# Reshaping a minibinder against a sigma-70 region 4 protein

The surface covered by this binder is mostly helical, with exposed hydrophobic side chains among lysines, arginines and polar groups. It belongs to an RNA polymerase sigma-70 region 4 domain-containing protein from Paenibacillus.

Target sequence: MESLILEITKEDKSAVKRLLSHYPKMMGTIEALRRKENRTKLEEQTLESWGRIVNELDSAMKMIEDEETRRIVEHRYIKAKKYKLTVDLFYSENLSERTIDRRLNAGIESITEALKRSEVI

Starting binder, 71 residues: DAVLREAFGSEEDFEEIAGELSPERGEALRRFAEAVRSGRLAHLSRVDIRLKAQDFVRGEVSAEELLELIR

Predicted starting complex, target first:
Amino acid sequence: MESLILEITKEDKSAVKRLLSHYPKMMGTIEALRRKENRTKLEEQTLESWGRIVNELDSAMKMIEDEETRRIVEHRYIKAKKYKLTVDLFYSENLSERTIDRRLNAGIESITEALKRSEVI
Amino acid sequence: DAVLREAFGSEEDFEEIAGELSPERGEALRRFAEAVRSGRLAHLSRVDIRLKAQDFVRGEVSAEELLELIR
């Protein structure tokens, strides 16, 4: 049991990337549903379920210790910018593409650890 | 089981949601849920199951696409 808590697989990281790519849709949906006066049962369940996922993702992002890593991951996934746009932005801040890739991977690993502990994944 | 609870709540809530769909789509969702409970979808991650099911009930996934996952 304890050894499995420390292991992050390629599949775990893929699942996290899928969750992150869904983040803009989840946020947009939550915001729209919060404005409605009357919601169906499905809409109530969506608001509750996706609200929990978004909260867990937001918390995991805050647990990324390195500010630069957090900013890169936020630009790439939370703001939903294309990879090339993220590279271009951080190139202007004197980061190489290799460094940007390392930061992205480190951020994904951090989020994966957090979500695996909270059993989101 | 736990993933279905996370996506839809209690079994009563799930059946209420499935009943709000057309008969064809409700049946597809119930078959998908049975596949999840019986372990036939163990090759899919919990995230894949959760997101696909939620996208389905929102109308973004066809019944054919959903049922292909349990073949």
């Amino acid at each position: 049991m304890e050894s499995l808590i420390l292991e992050i697989t390629k599949e775990d990281k893929s699942a996290v990337k899928r969750l992150l790519s869904h983040y803009p849709k989840m946020m947009g949906t939550i915001e729209a549903l919060r404005r409605k006066e009357n919601r169906t049962k499905l809409e109530e369940q969506t608001l509750e379920s996706w609200g929990r996922i978004v909260n867990e993702l937001d918390s995991a992002m805050k647990m990324i210790e390195d500010e630069e890593t957090r900013r890169i991951v936020e630009h790439r996934y939370i703001k939903a910018k294309k990879y090339k746009l993220t590279v271009d932005l951080f190139y202007s801040e004197n980061l190489s593409e290799r460094t940007i890739d390392r930061r992205l991977n480190a951020g994904i690993e951090s989020i994966t650890e957090a979500l695996k502990r909270s059993e989101v994944i | 089981d736990a993933v279905l609870r996370e996506a839809f709540g209690s079994e009563e809530d799930f059946e209420e949601i499935a009943g709000e769909l057309s008969p064809e789509r409700g049946e597809a969702l119930r078959r998908f849920a049975e596949a999840v409970r019986s372990g036939r979808l163990a090759h899919l991650s919990r995230v894949d199951i959760r997101l696909k099911a939620q996208d389905f009930v929102r109308g973004e996934v066809s019944a054919e696409e959903l049922l292909e996952l349990i073949r």

At the start, the binder's fourth helix lay along target Leu19, His22, Trp50 and Ile53, while its second helix met target Lys41, Leu42 and Gln45. All structures and binding effects here were predicted from computer models, and none was measured. Each round introduced two mutations into the reference, the best design up to that point.

## Round 1: A7Q and Q54V

Binder Ala7, in the first helix, only grazed the target, while Gln54, in the fourth, hydrogen-bonded to target Ser49 and Trp50 and lay against that tryptophan. The pair gave a large predicted gain and became the reference.

Val54 kept the ring contact, and Gln7 took over hydrogen bonding to Trp50. Binder Glu20 also reached target Thr40 and the Lys41 backbone. A nonpolar neighbor may suit the tryptophan better, though the credit cannot be divided.

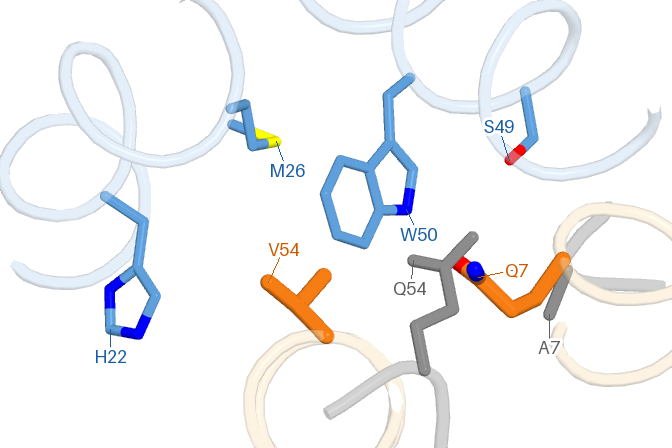
Q54V and A7Q near target Ser49 and Trp50, with old side chains in gray, new ones in orange and target residues in blue. Here and below, any dashes link polar atoms that lie close in one sampled model; the text goes by what most predictions agree on, which may be fewer bonds.

## Round 2: V57Y and R58Y

Toward the end of the fourth helix, binder Val57 touched target Leu42 and Trp50, and Arg58 lay against Lys25 and Trp50 while hydrogen-bonding to Thr29. The double tyrosine scored below the reference and was dropped.

Tyr57 added target Thr29 and Thr46, and Tyr58 bonded to the Lys25 backbone, but binder Gln7 and Phe8 lost their contacts. Two bulky rings may have displaced the first helix.

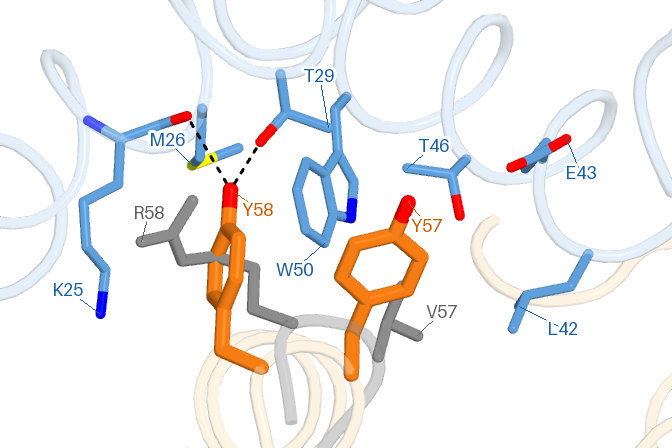
V57Y and R58Y among target Lys25, Thr29, Leu42, Thr46 and Trp50.

## Round 3: R58Q and L69A

Binder Arg58, beside target Lys25, Thr29 and Trp50, became glutamine, and Leu69, in the fifth helix with no lasting target contact, became alanine. Together they were predicted to stabilize the complex and were carried forward.

Gln58 kept the Thr29 bond and Trp50 contact and added a bond to the Lys25 backbone. Removing a positive charge beside that lysine plausibly helped, although an indirect contribution from Ala69 remains possible.

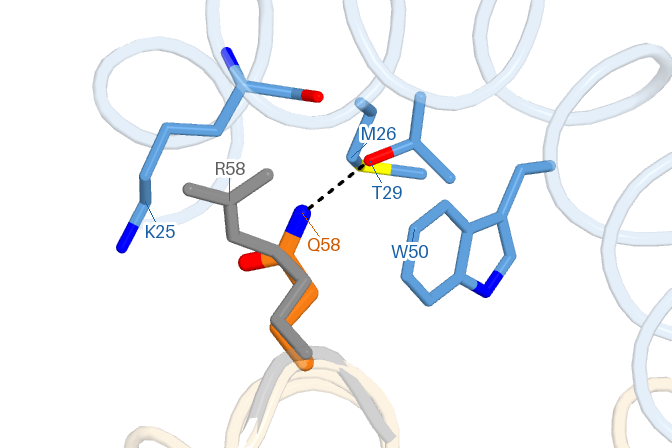
R58Q beside target Lys25, Thr29 and Trp50.

## Round 4: F8I and E20D

Binder Phe8 rested on target Leu42, and Glu20, in the second helix, hydrogen-bonded to the backbone of target Lys41 and Leu42. A large predicted loss followed, and the reference stood.

Ile8 merely brushed target Gln45, and Asp20 held no steady contact. Aspartate is one carbon shorter than glutamate and probably could not reach the backbone, though the missing ring may also have mattered.

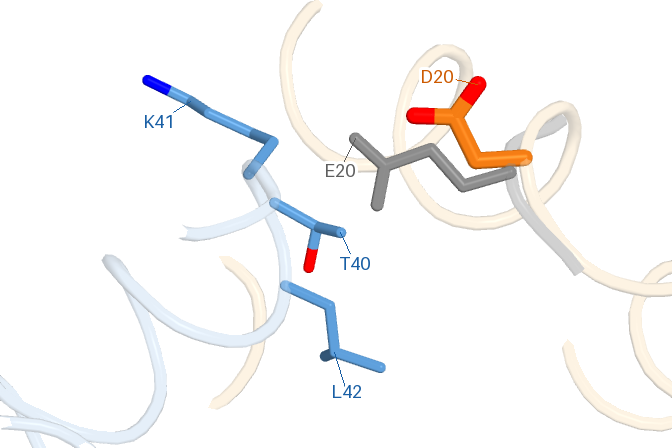
E20D near target Thr40, Lys41 and Leu42.

## Round 5: R46K and D48Q

Early in the fourth helix, binder Arg46 bonded to the backbone of target Glu119, and Asp48 formed a salt bridge with target Arg18. This variant scored far below the reference and was discarded.

Lys46 preserved the backbone bond and touched target Ile121, whereas Gln48 hardly met Arg18. The broken charge pair is the likelier cause.

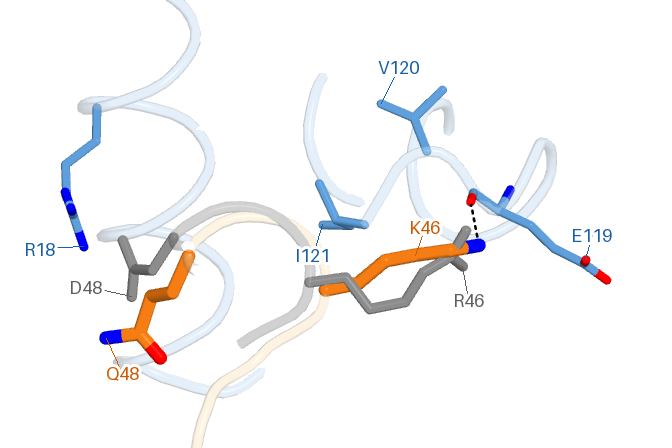
R46K and D48Q with target Arg18, Glu119 and Ile121.

## Round 6: E20R and V54I

Binder Glu20 held the backbone of target Lys41 and Leu42, and Val54 sat against target Trp50. The predicted result was essentially a tie, so the reference stayed.

Arg20 had no stable partner, while Ile54 reached target Met26 as well as Trp50. Extra hydrophobic contact may have offset the missing hydrogen bonds.

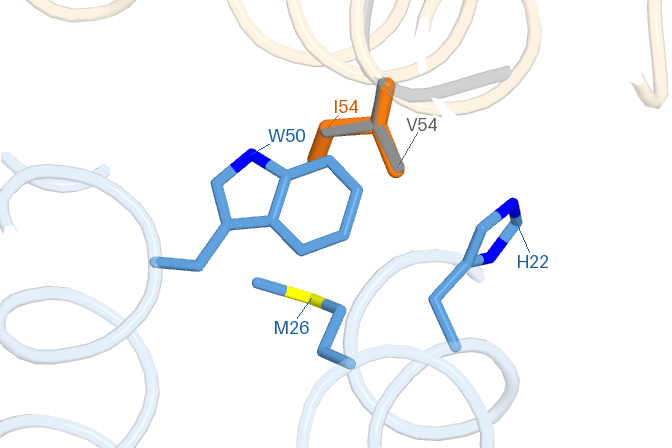
V54I next to target Met26 and Trp50.

## Round 7: D13R and R46L

Binder Asp13, in the second helix, formed a salt bridge with target Lys41, and Arg46 bonded to the target's Glu119 backbone. These mutations were predicted to destabilize the complex and were not kept.

Arg13 only skimmed the target, and Leu46 made no lasting contact. Either loss could explain the result, as could placing a positive charge beside Lys41.

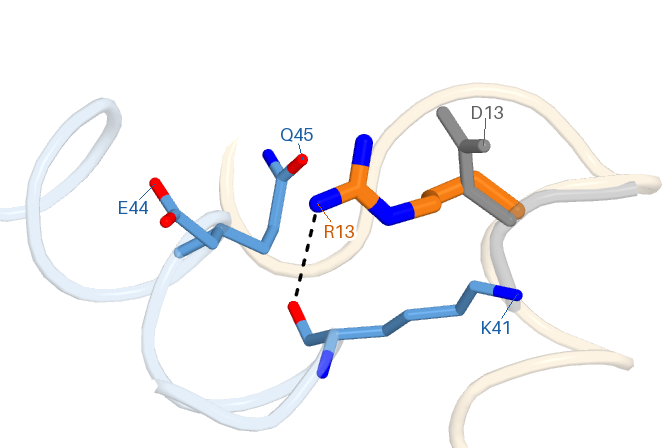
D13R near target Lys41, Glu44 and Gln45.

## Round 8: R50F and V57L

In the fourth helix, binder Arg50 leaned on target Ile53, and Val57 touched target Leu42 and Trp50. This design scored above the reference and replaced it.

Phe50 spanned target Met26, Trp50 and Ile53, while Leu57 kept the valine's partners. An aromatic ring probably suits this hydrophobic patch better than a charged group. Elsewhere, binder Glu6 gained a salt bridge with target Arg52, Glu20 bonded to target Thr40, and Phe8 left target Leu42.

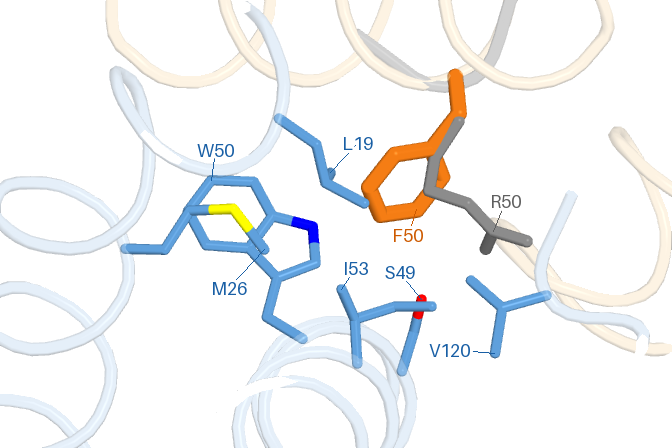
R50F among target Met26, Trp50 and Ile53.

## Round 9: F8Y and F50L

Binder Phe8 now only grazed target Gln45, whereas Phe50 covered target Met26, Trp50 and Ile53. The predicted loss was large, and both phenylalanines stayed.

Leu50 retained only Ile53, suggesting that leucine is too small to span the patch. Tyr8 remained peripheral, but its hydroxyl could have carried a cost of its own.

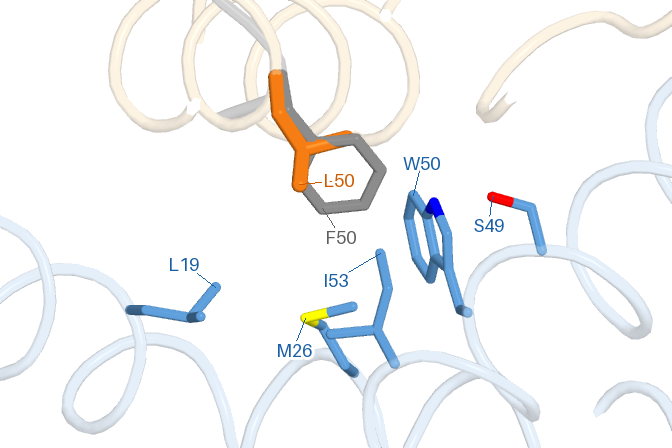
F50L with target Met26, Trp50 and Ile53.

## Round 10: D13L and Q58N

Binder Asp13 paired with target Lys41, and Gln58 bonded to target Thr29 and the Lys25 backbone. The variant scored about level with the reference and was not adopted.

Leu13 lay against target Lys41 and Gln45, perhaps substituting nonpolar contact for the salt bridge. Asn58 lost the backbone bond but still reached Thr29 and Trp50. Binder Phe50 slipped off target Met26 and Trp50 while Val54 gained Met26, so several changes may have canceled.

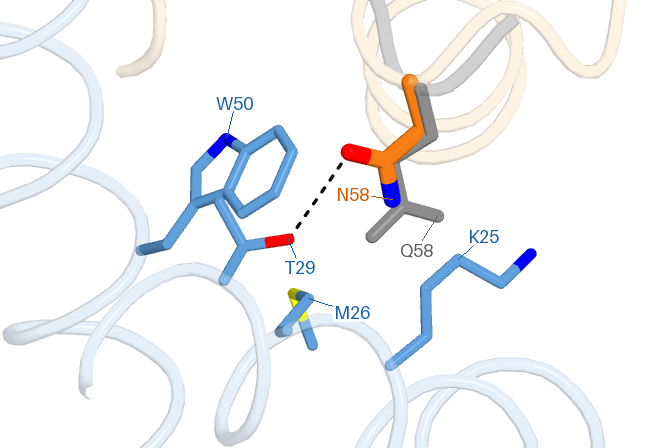
Q58N beside target Lys25, Thr29 and Trp50.

## Round 11: E20D and L51Q

Binder Glu20 gripped target Thr40, Lys41 and Leu42, and Leu51, midway along the fourth helix, nestled against target Arg18, Leu19 and His22. The mutant scored far below the reference and was set aside.

Its position on the target could not be modelled reliably, so its contacts are unknown. Shortening the glutamate and making a hydrophobic contact polar may both have hurt.

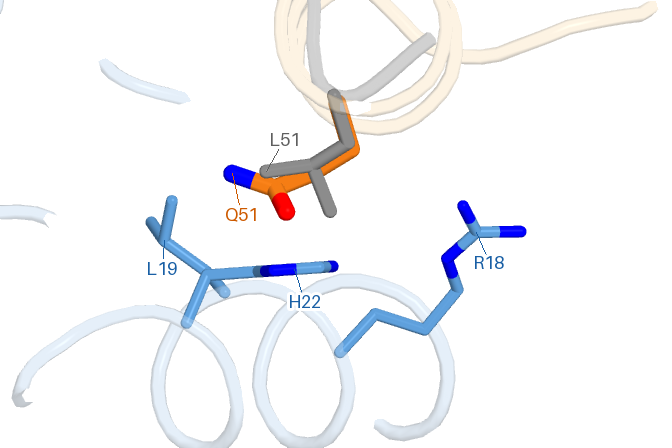
L51Q with target Arg18, Leu19 and His22.

## Round 12: E20R and D55E

Binder Glu20 bonded to target Thr40 and the adjoining backbone, and Asp55, in the fourth helix, bonded to target His22. The pair was predicted to destabilize the complex greatly, leaving the reference unchanged.

Glu55 kept the His22 bond, while Arg20 again found no steady partner. That points to position 20, although the same arginine was tolerated in round 6, alongside Ile54 in an earlier reference.

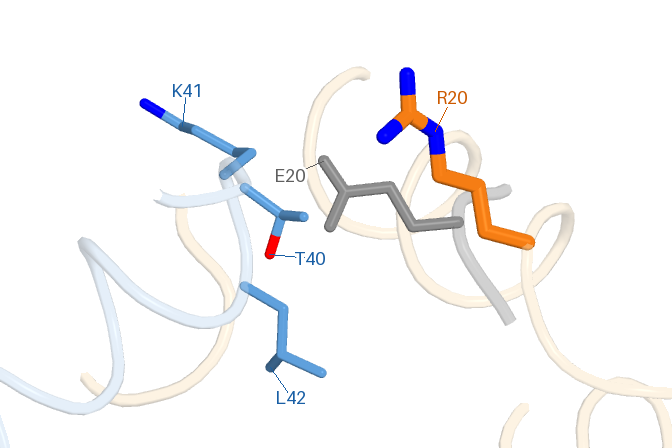
E20R near target Thr40, Lys41 and Leu42.

## Round 13: F8Y and V54A

Binder Phe8 lay at the fringe near target Gln45, and Val54 rested on target Trp50. A large predicted loss ruled out the combination.

Ala54 still touched Trp50, but binder Leu57 lost that ring and Glu20 lost target Thr40. Alanine may fill too little space. However, Tyr8 also appeared in the loss of round 9, and its slight target contact leaves its role unexplained.

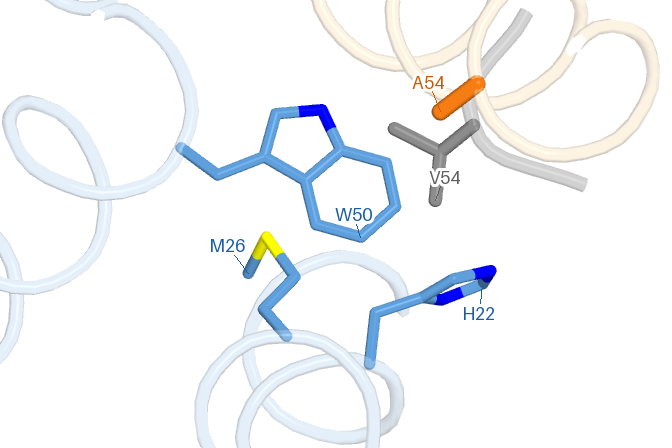
V54A next to target Met26 and Trp50.

## Round 14: Q7L and D55Q

Binder Gln7 by now only brushed target Gln45, Ser49 and Trp50, while Asp55 bonded to target His22. Predicted stability was essentially unchanged, and the reference was retained.

Leu7 was equally marginal, and Gln55 kept the bond while leaning on the histidine. Position 55 apparently does not need a negative charge.

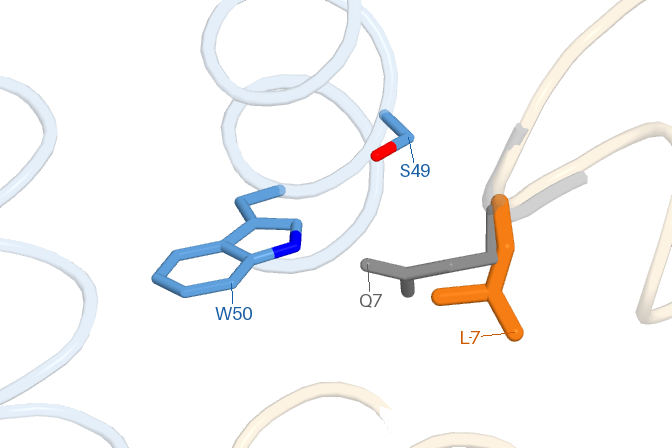
Q7L near target Ser49 and Trp50.

## Round 15: E16Y and E20Q

In the second helix, binder Glu16 lay against target Lys41, and Glu20 bonded to target Thr40 and the Lys41 and Leu42 backbone. The design scored far below the reference and was rejected.

Tyr16 still touched Lys41, but Gln20 lost its hold despite matching glutamate's length. A carboxylate probably accepts these backbone hydrogen bonds better than an amide, though removing two acids near a lysine may have added to the cost.

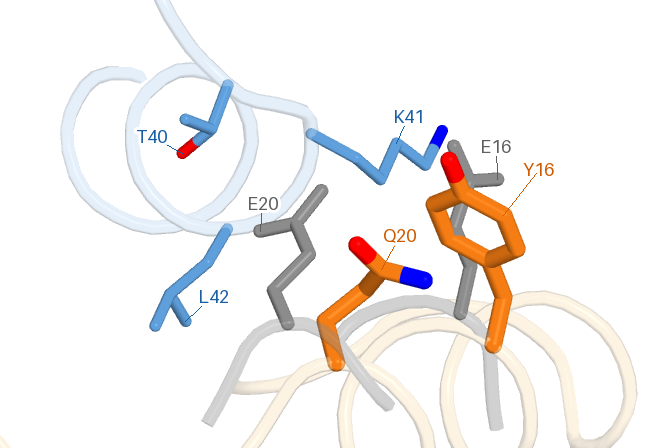
E20Q and E16Y with target Thr40, Lys41 and Leu42.

## Round 16: D13L and E20D

Binder Asp13 and Glu20 both engaged target Lys41, through its charge and its backbone respectively. Changing them brought a large predicted loss, and neither mutation was kept.

Leu13 touched only target Gln45, Asp20 had no lasting contact, and binder Ile17 also lost Lys41. Since Leu13 was tolerated in round 10, the shortened acid is the stronger suspect.

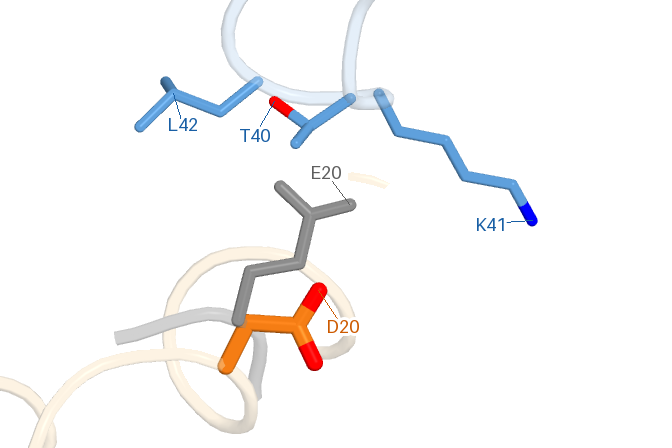
E20D beside target Thr40, Lys41 and Leu42.

## The resulting design

The best design came from round 8 and carried A7Q, R50F, Q54V, V57L, R58Q and L69A. It scored far above the start, with a confidently modelled interface.

Final sequence: DAVLREQFGSEEDFEEIAGELSPERGEALRRFAEAVRSGRLAHLSRVDIFLKAVDFLQGEVSAEELLEAIR

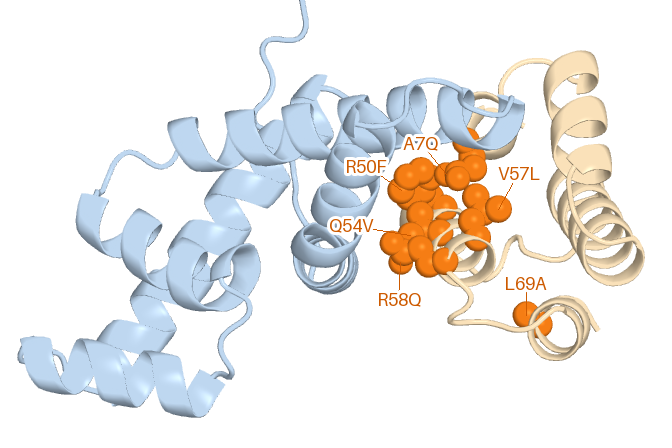
The final complex, with the target in pale blue, the binder in pale orange and side chains that differ from the start as orange spheres.

## What this target wants

The predictions favor a hydrophobic face on the binder's fourth helix: Phe50 across target Met26, Trp50 and Ile53, valine or perhaps isoleucine at 54, and Leu57 against target Leu42 and Trp50. Binder Val47 and Leu51 extend this face over target Leu19.

Around it, they favor binder Glu20 at the target's Thr40 to Leu42 stretch, with Ile17 alongside, Asp48 opposite target Arg18, a neutral amide at 58 near target Thr29, and a hydrogen-bonding side chain at 55 for target His22. Binder position 7 appeared permissive, and 13 tolerated leucine.

The changes to avoid are shortening or neutralizing binder Glu20, neutralizing Asp48, placing arginine near target Lys41, shrinking Phe50 or Val54, making Leu51 polar, replacing Phe8, and putting tyrosines at both 57 and 58. Because mutations always came in pairs, each of these preferences remains an inference.